The target is a YcfA-like protein from Planctomycetia.

Target sequence: MRDLRKILSRFDCWEDPSRGKGSHTVFFREIDGSVFSYPVPTSSHDVCSVYVTGIRKRFNLAPRDGVTDQQFYDD

Starting nanobody, numbered sequentially along its chain: QVQLVESGGGLVQAGGSLRLSCAASGSISSLSVMGWYRQAPGKERELVAAIVLRRGSAYYADSVKGRFTISRDNAKNTVYLQMNSLKPEDTAVYYCAAWDKRLLEYYWGQGTQVTVSS

This is the structural model for those sequences.
Amino acid sequence: MRDLRKILSRFDCWEDPSRGKGSHTVFFREIDGSVFSYPVPTSSHDVCSVYVTGIRKRFNLAPRDGVTDQQFYDD
Amino acid sequence: QVQLVESGGGLVQAGGSLRLSCAASGSISSLSVMGWYRQAPGKERELVAAIVLRRGSAYYADSVKGRFTISRDNAKNTVYLQMNSLKPEDTAVYYCAAWDKRLLEYYWGQGTQVTVSS
């Protein structure tokens, strides 16, 4: 979770204010007039790659959407 | 600093309507999303509705879809929650919330009580 929050902020995402409470943090992104959500486990970086791949697909931030790994991570 | 001032709460009979308002003031240029959360006694605070200020795109909790409408007036820096077909289970304190995209944090209003009697 370390920098995922900062990464997503560059793509106009926001998050559920319940940060640190419960098992998941919910992220949101507006895409073409609709708001999408994706829950990520609040615990640190266990299985982060699976959730990073999932959120990138859900929010149209995957390589197939034209967002390279370099663009996403900003190195 | 950002201040959020809610108004419009009160007592209403089931089936009735209320309109909540939240005016934002201060250093508001970084606010990107505003919305409403509610908390009933003994329950966790839950998201009710949110609106993306720039585009007007809205998000609703399933429990309020079709009954509540969130809107904004960017000229007044105000968001509204129109609550129709109110049920006793909608009884809660309603909090205005605003997401600051620079700080990655929320500002909160002090809350307004909504009570729906049968």

All structures and binding changes here are computational predictions, and none has been checked by measurement.

## Candidate 1

Does Tyr59Met + Tyr106Lys weaken or strengthen binding to the target?

Result: It is predicted to weaken binding greatly. In the template (the best design so far, here the starting nanobody), Tyr59 in CDR2 rests against target Phe28 and Val35. Tyr106 in CDR3 lies on target Pro17 and hydrogen-bonds to the Glu15 backbone. With both rings replaced by flexible chains, no reliable bound structure emerges, and neither mutation can be singled out.

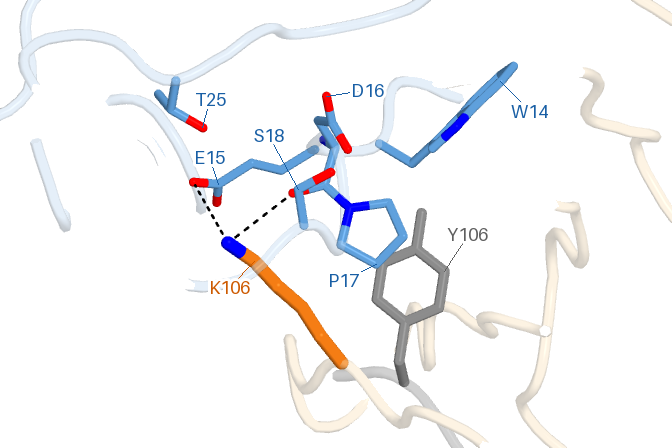
Tyr106Lys near target Glu15 and Pro17, with the old side chain gray, the new one orange and target residues blue. In every panel, a dashed line is a polar contact in that particular model; the description keeps to bonds found in a majority of the models.

## Candidate 2

What does Ser32His do to binding?

Result: Predicted binding is enhanced. Ser32 in CDR1 has no lasting contact with the target, whereas histidine hydrogen-bonds to the backbone of target Asp12 and leans on Trp14. A ring that is both polar and aromatic probably suits this pair of neighbours. Elsewhere, binder Tyr37 gains contact with target Ser18, while binder Trp99 loses touch with Glu15. This candidate becomes the template.

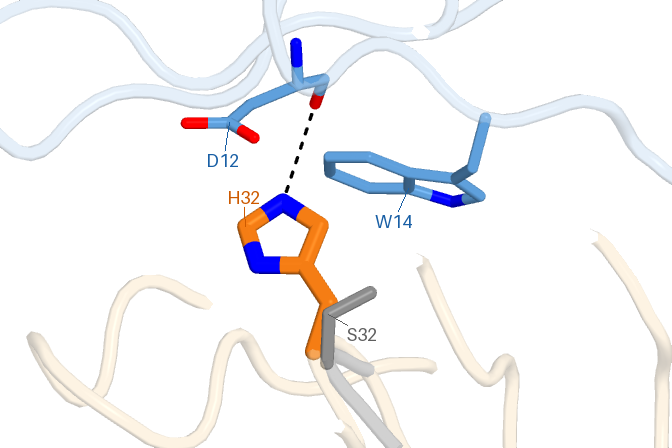
Ser32His beside target Asp12 and Trp14.

## Candidate 3

Should Ser57Gly + Tyr106Phe be avoided?

Result: Yes, predicted binding drops sharply. Ser57 in CDR2 touches target Glu30 and Gly33 and hydrogen-bonds to both; glycine keeps only a backbone bond to Glu30. Phe106 still covers target Pro17 but loses the bond to the Glu15 backbone. New hydrogen bonds from binder Tyr37 and Trp99 do not compensate. Each mutation removes a hydroxyl, and either loss could be responsible.

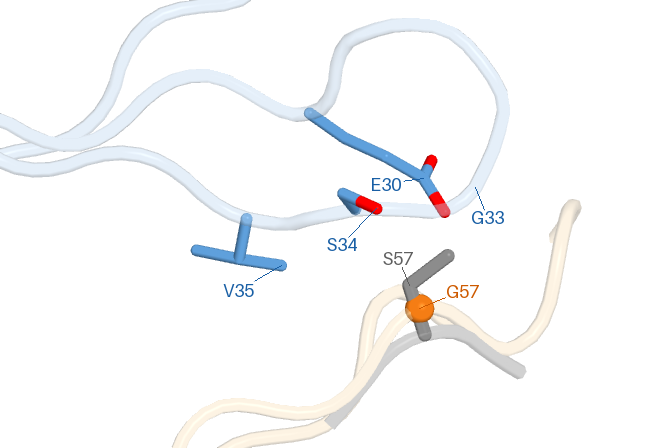
Ser57Gly near target Glu30 and Gly33.

## Candidate 4

Does the Lys101Asp + Leu104Gln variant lose affinity for the target?

Result: Yes, much of the predicted affinity is lost. In CDR3, Lys101 forms a salt bridge with target Asp12, and aspartate puts a like charge there instead. Gln104 touches target Ser9 as leucine does, but binder His32 loses its bond to the Asp12 backbone. Repulsion is a plausible cause, although the more polar residue at 104 may contribute.

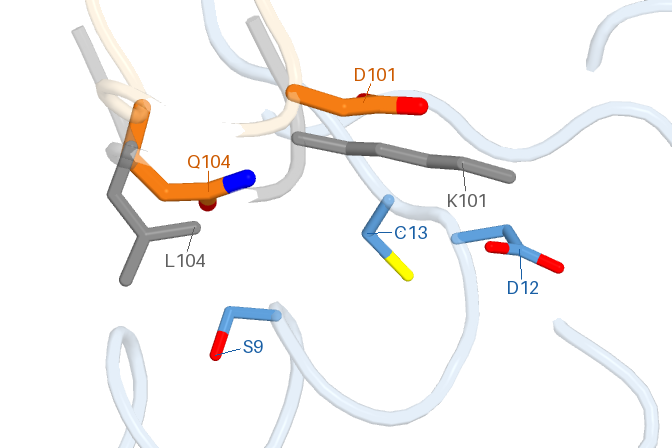
Lys101Asp and Leu104Gln near target Ser9 and Asp12.

## Candidate 5

Does Arg55Tyr weaken or strengthen binding?

Result: It weakens predicted binding. Arg55 in CDR2 lies against target Glu30 and forms a salt bridge with it. Tyrosine keeps the contact but has no charge to offer. The likely cost is trading that pairing for a bulky ring that adds no new interaction.

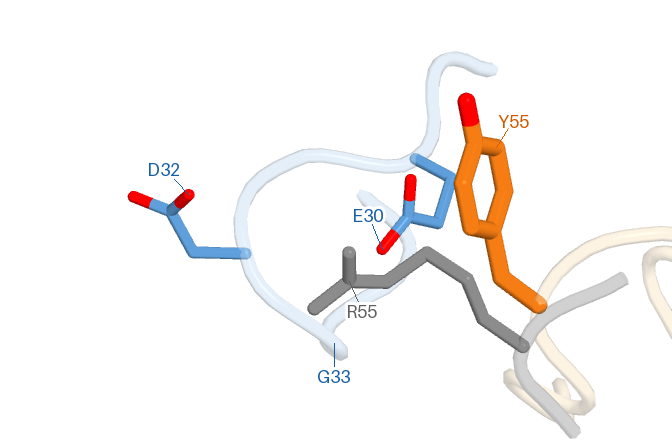
Arg55Tyr near target Glu30, Asp32 and Gly33.

## Candidate 6

How does Ser57Thr + Glu105Asp affect binding?

Result: Enhanced binding is predicted. Threonine retains serine's hydrogen bond to target Glu30 and, with its extra methyl group, extends the contact to Ser34, though the bond to the Gly33 backbone disappears. Position 105 in CDR3 has no consistent target contact before or after.

Binder Leu104 gains a backbone hydrogen bond to target Arg5, and binder Trp99 regains Glu15, while binder Tyr37 leaves Ser18. The benefit could be direct or come from a settling of CDR3, so neither mutation takes sole credit. Both enter the template.

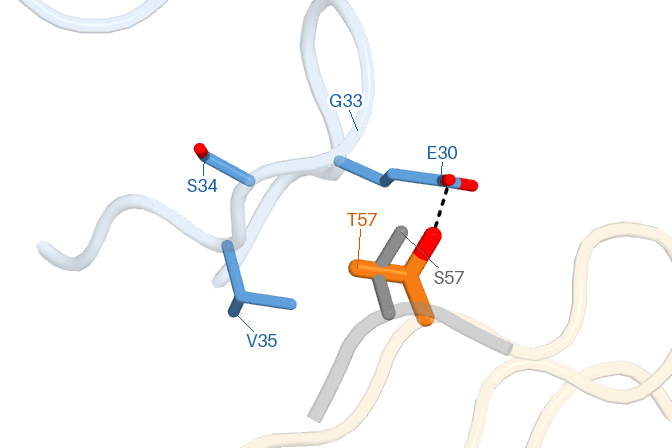
Ser57Thr near target Glu30, Gly33 and Ser34.

## Candidate 7

Should Val52Arg + Tyr59Ile be avoided?

Result: Yes, modelled binding falls steeply. Arg52 in CDR2 keeps valine's contacts with target Trp14 and Glu30 and adds salt bridges to Asp12 and Glu30. Ile59 keeps tyrosine's contacts with target Phe28 and Val35. However, binder His32 loses its hold on Asp12, and binder Thr57 loses Gly33. The long arginine may disturb its neighbours, though isoleucine's share is unknown. More salt bridges need not make a better interface.

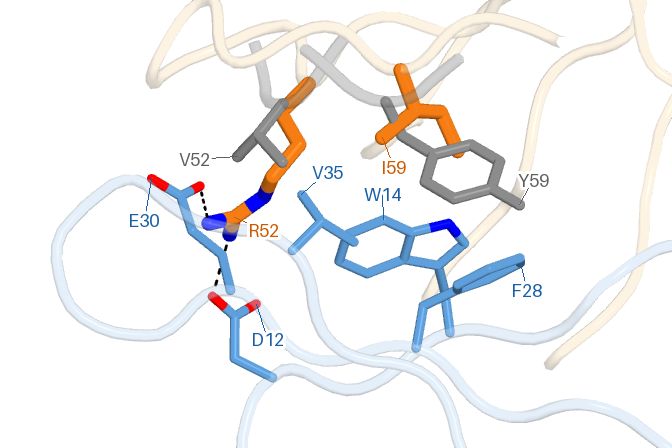
Val52Arg and Tyr59Ile near target Asp12, Trp14, Phe28, Glu30 and Val35.

## Candidate 8

Does the Arg55Val + Tyr59Asp variant lose affinity?

Result: No, it gains predicted affinity. Val55 still touches target Glu30 but gives up the salt bridge, and Asp59 keeps target Val35 while releasing Phe28. These losses do not explain the gain, and the two mutations cannot be separated. Evidently the salt bridge is dispensable in this combination, so tyrosine's bulk may have mattered in candidate 5. Both mutations join the template.

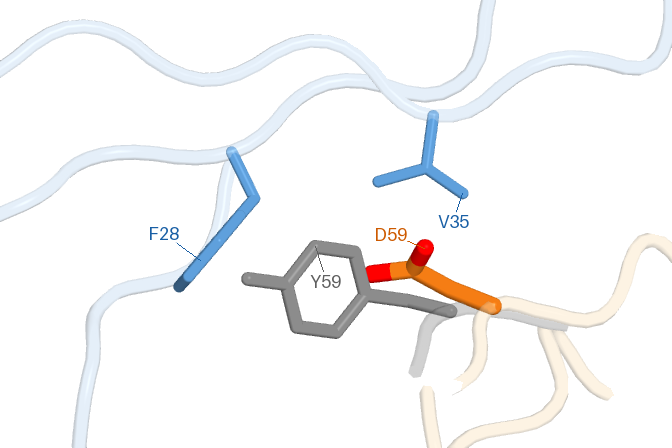
Tyr59Asp beside target Phe28 and Val35.

## Candidate 9

Does Val33Tyr + Tyr106Lys weaken or strengthen binding?

Result: It weakens predicted binding severely. In the template, Val33 in CDR1 sits against target Trp14, and Tyr106 engages target Glu15 and Pro17. The variant cannot be placed on the target with confidence. Tyrosine may be too large at 33, and lysine lacks a flat face for the proline. Tyr106Lys also appears in candidate 1, which makes it suspect, but it is never tested alone.

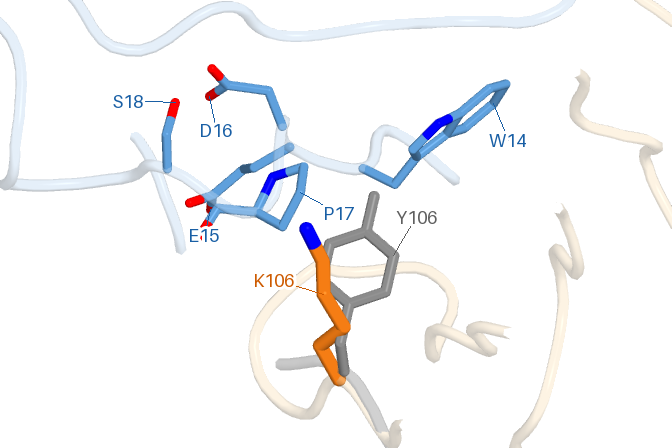
Tyr106Lys near target Glu15 and Pro17, with the variant overlaid on the earlier design's pose.

## Candidate 10

What is the binding consequence of Asp59Asn?

Result: Predicted binding is essentially unaltered. Asparagine touches target Val35 just as aspartate does. The two are similar in size and shape, which suggests that the negative charge matters little here. The template keeps Asp59.

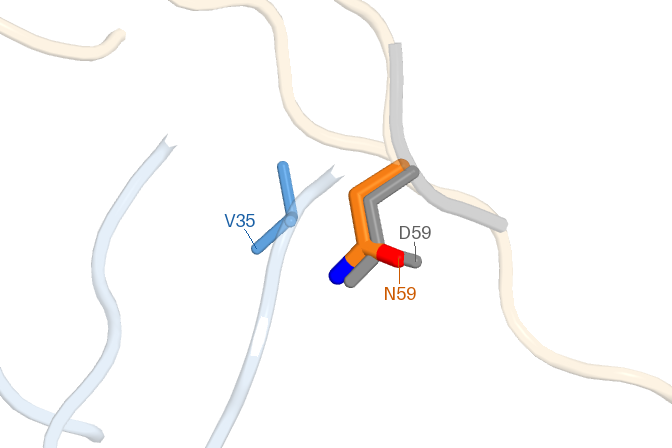
Asp59Asn beside target Val35.

## Candidate 11

Should Trp99Arg be avoided?

Result: Yes, computed binding drops a long way. Trp99 in CDR3 lies against target Trp14 and Glu15. Arginine still reaches Trp14 and forms a salt bridge with Glu15, but binder Leu104 loses target Ser9. The broad, rigid indole ring probably supplies packing and loop support that a charge pair cannot replace.

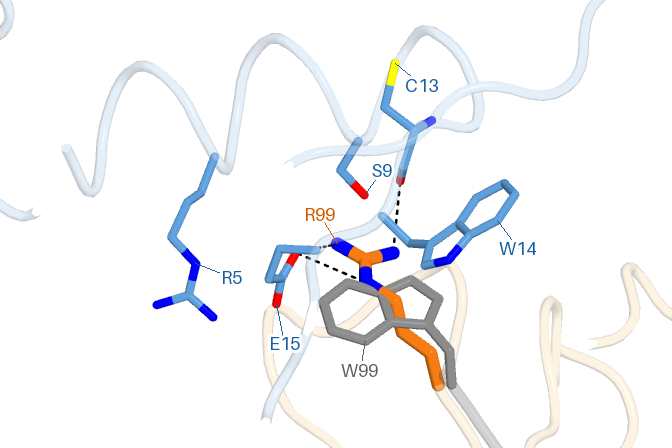
Trp99Arg near target Trp14 and Glu15.

## Candidate 12

Does the Leu104Ile + Asp105Asn variant lose affinity?

Result: Yes, the predicted loss is large. Leu104 contacts target Arg5 and Ser9 and bonds to Arg5 through its backbone; isoleucine, branching closer to the main chain, only grazes Ser9. In the current template Asp105 forms a salt bridge with target Arg19, which neutral asparagine loses. Binder Thr57 also drops its bond to target Glu30. New framework contacts with target Ser18 do not offset this, and either mutation could be to blame.

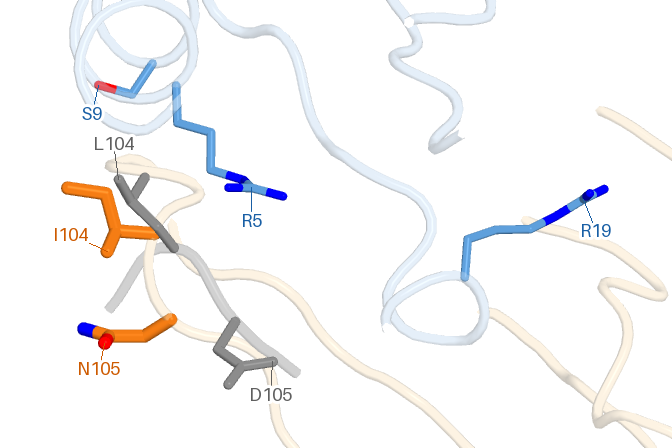
Leu104Ile and Asp105Asn near target Arg5, Ser9 and Arg19.

## Candidate 13

Does Val33Ser weaken or strengthen binding?

Result: Predicted binding weakens greatly. Valine presses against target Trp14, while the smaller, polar serine hardly reaches it. With no other mutation present, this points to a small hydrophobic contact that matters a great deal.

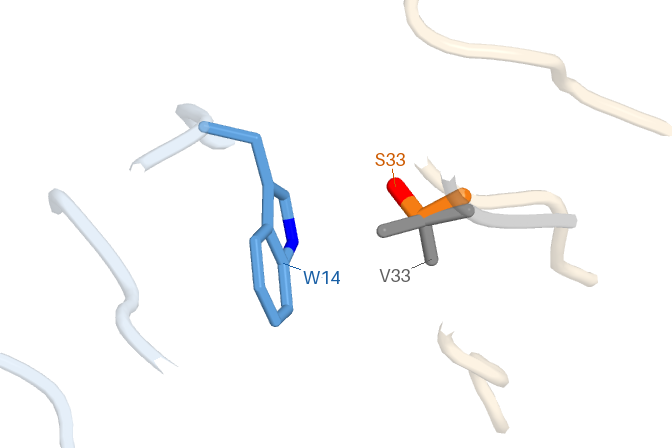
Val33Ser beside target Trp14.

## Candidate 14

What does Trp99Arg + Leu104Trp do to binding?

Result: Predicted binding is greatly reduced. Arg99 keeps target Trp14 but loses Glu15. Trp104 spreads beyond target Arg5 and Ser9 to Leu8, Cys13, Trp14, Glu15 and Phe27, and hydrogen-bonds to Glu15. Yet its backbone bond to Arg5 disappears, as does the bond from binder His32 to target Asp12. Trp99Arg is already costly alone, so the wider contact fails to rescue it, and the value of Leu104Trp itself remains unknown.

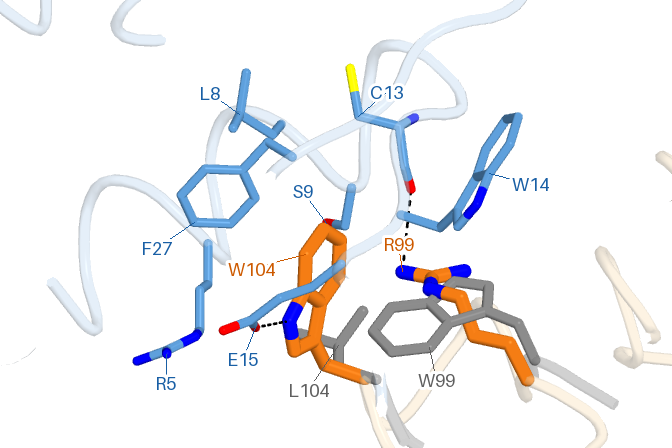
Trp99Arg and Leu104Trp near target Arg5, Ser9, Trp14, Glu15 and Phe27.

## Candidate 15

Should Val33Trp + Trp99Lys be avoided?

Result: Yes, binding is expected to fall sharply. Val33 and Trp99 both rest on target Trp14 in the template, and changing them together leaves no dependable model of the complex. Crowding at 33 and the missing ring at 99 are both plausible reasons.

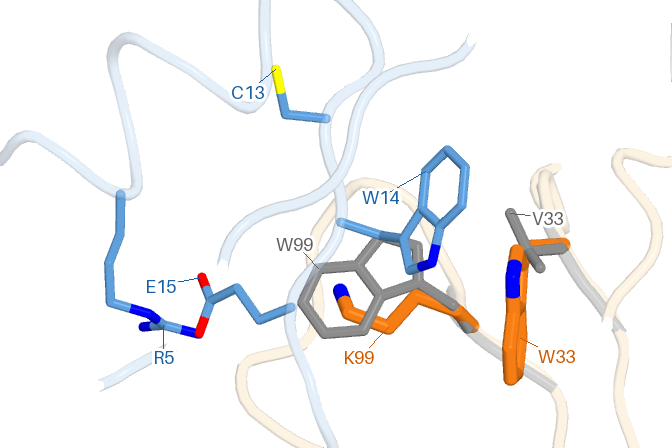
Val33Trp and Trp99Lys near target Trp14 and Glu15, with the variant overlaid on the earlier design's pose.

## Candidate 16

Does the Thr57Phe + Leu104Ile variant lose affinity?

Result: Yes, predicted affinity is far lower. The template's Thr57 fits against target Glu30, Gly33 and Ser34, and Leu104 against Arg5 and Ser9. The variant's placement is too uncertain to assign new contacts. Phenylalanine cannot reproduce the hydroxyl bond to Glu30 and may be too large, while Leu104Ile is under suspicion from candidate 12.

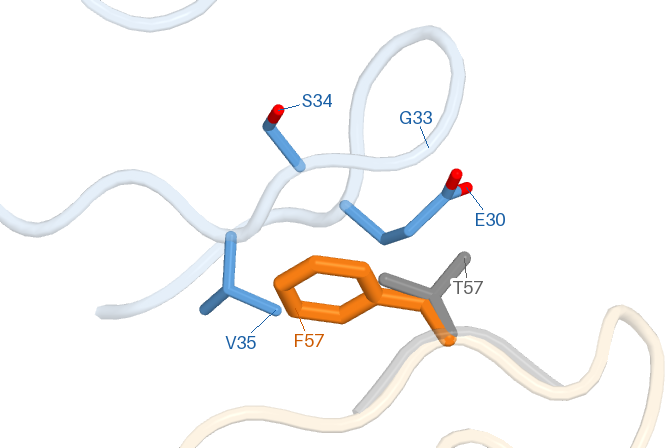
Thr57Phe near target Glu30, Gly33 and Ser34, with the variant overlaid on the earlier design's pose.

## What the target wants

The best design is candidate 8, carrying Ser32His + Arg55Val + Ser57Thr + Tyr59Asp + Glu105Asp. It is predicted to bind far better than the starting nanobody, with a confidently modelled interface.

Final sequence: QVQLVESGGGLVQAGGSLRLSCAASGSISSLHVMGWYRQAPGKERELVAAIVLRVGTADYADSVKGRFTISRDNAKNTVYLQMNSLKPEDTAVYYCAAWDKRLLDYYWGQGTQVTVSS

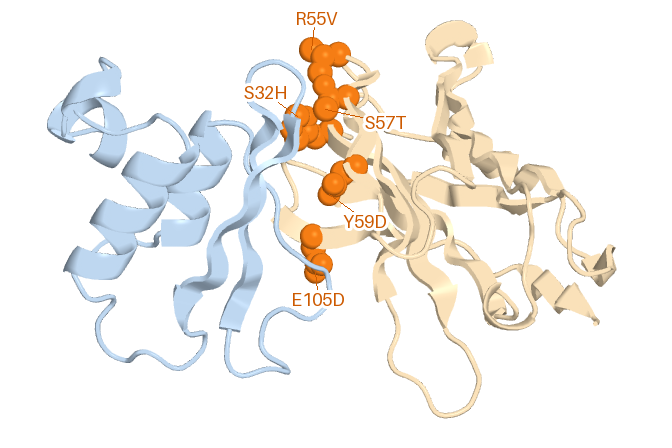
The final complex, with the target pale blue, the binder pale orange and side chains that differ from the start as orange spheres.

The predictions favor surrounding target Trp14 with binder His32, Val33, Val52 and Trp99. Single mutations give the clearest support for a hydrogen-bonding ring at 32, a compact hydrophobic side chain at 33 and a large aromatic one at 99.

Around target Glu30 and Val35, they favor modest side chains in CDR2: valine at 55, a small hydroxyl-bearing threonine at 57, and aspartate or asparagine at 59. In CDR3, the best design uses Leu104 against target Arg5 and Ser9, Asp105 opposite Arg19, and Tyr106 at Glu15 and Pro17, with framework Tyr37 and Trp108 also touching that proline. Apart from the exchange of aspartate for asparagine, these preferences rest on paired mutations and are less certain.

The predictions argue most directly against serine at binder position 33, arginine at 99 and tyrosine at 55. More tentatively, they discourage bulk at 33, 52 or 57, glycine at 57, a negative charge at 101 facing target Asp12, isoleucine at 104 and lysine at 106. Throughout, they favor preserving the close fit around target Trp14 over adding salt bridges or contact area at its expense.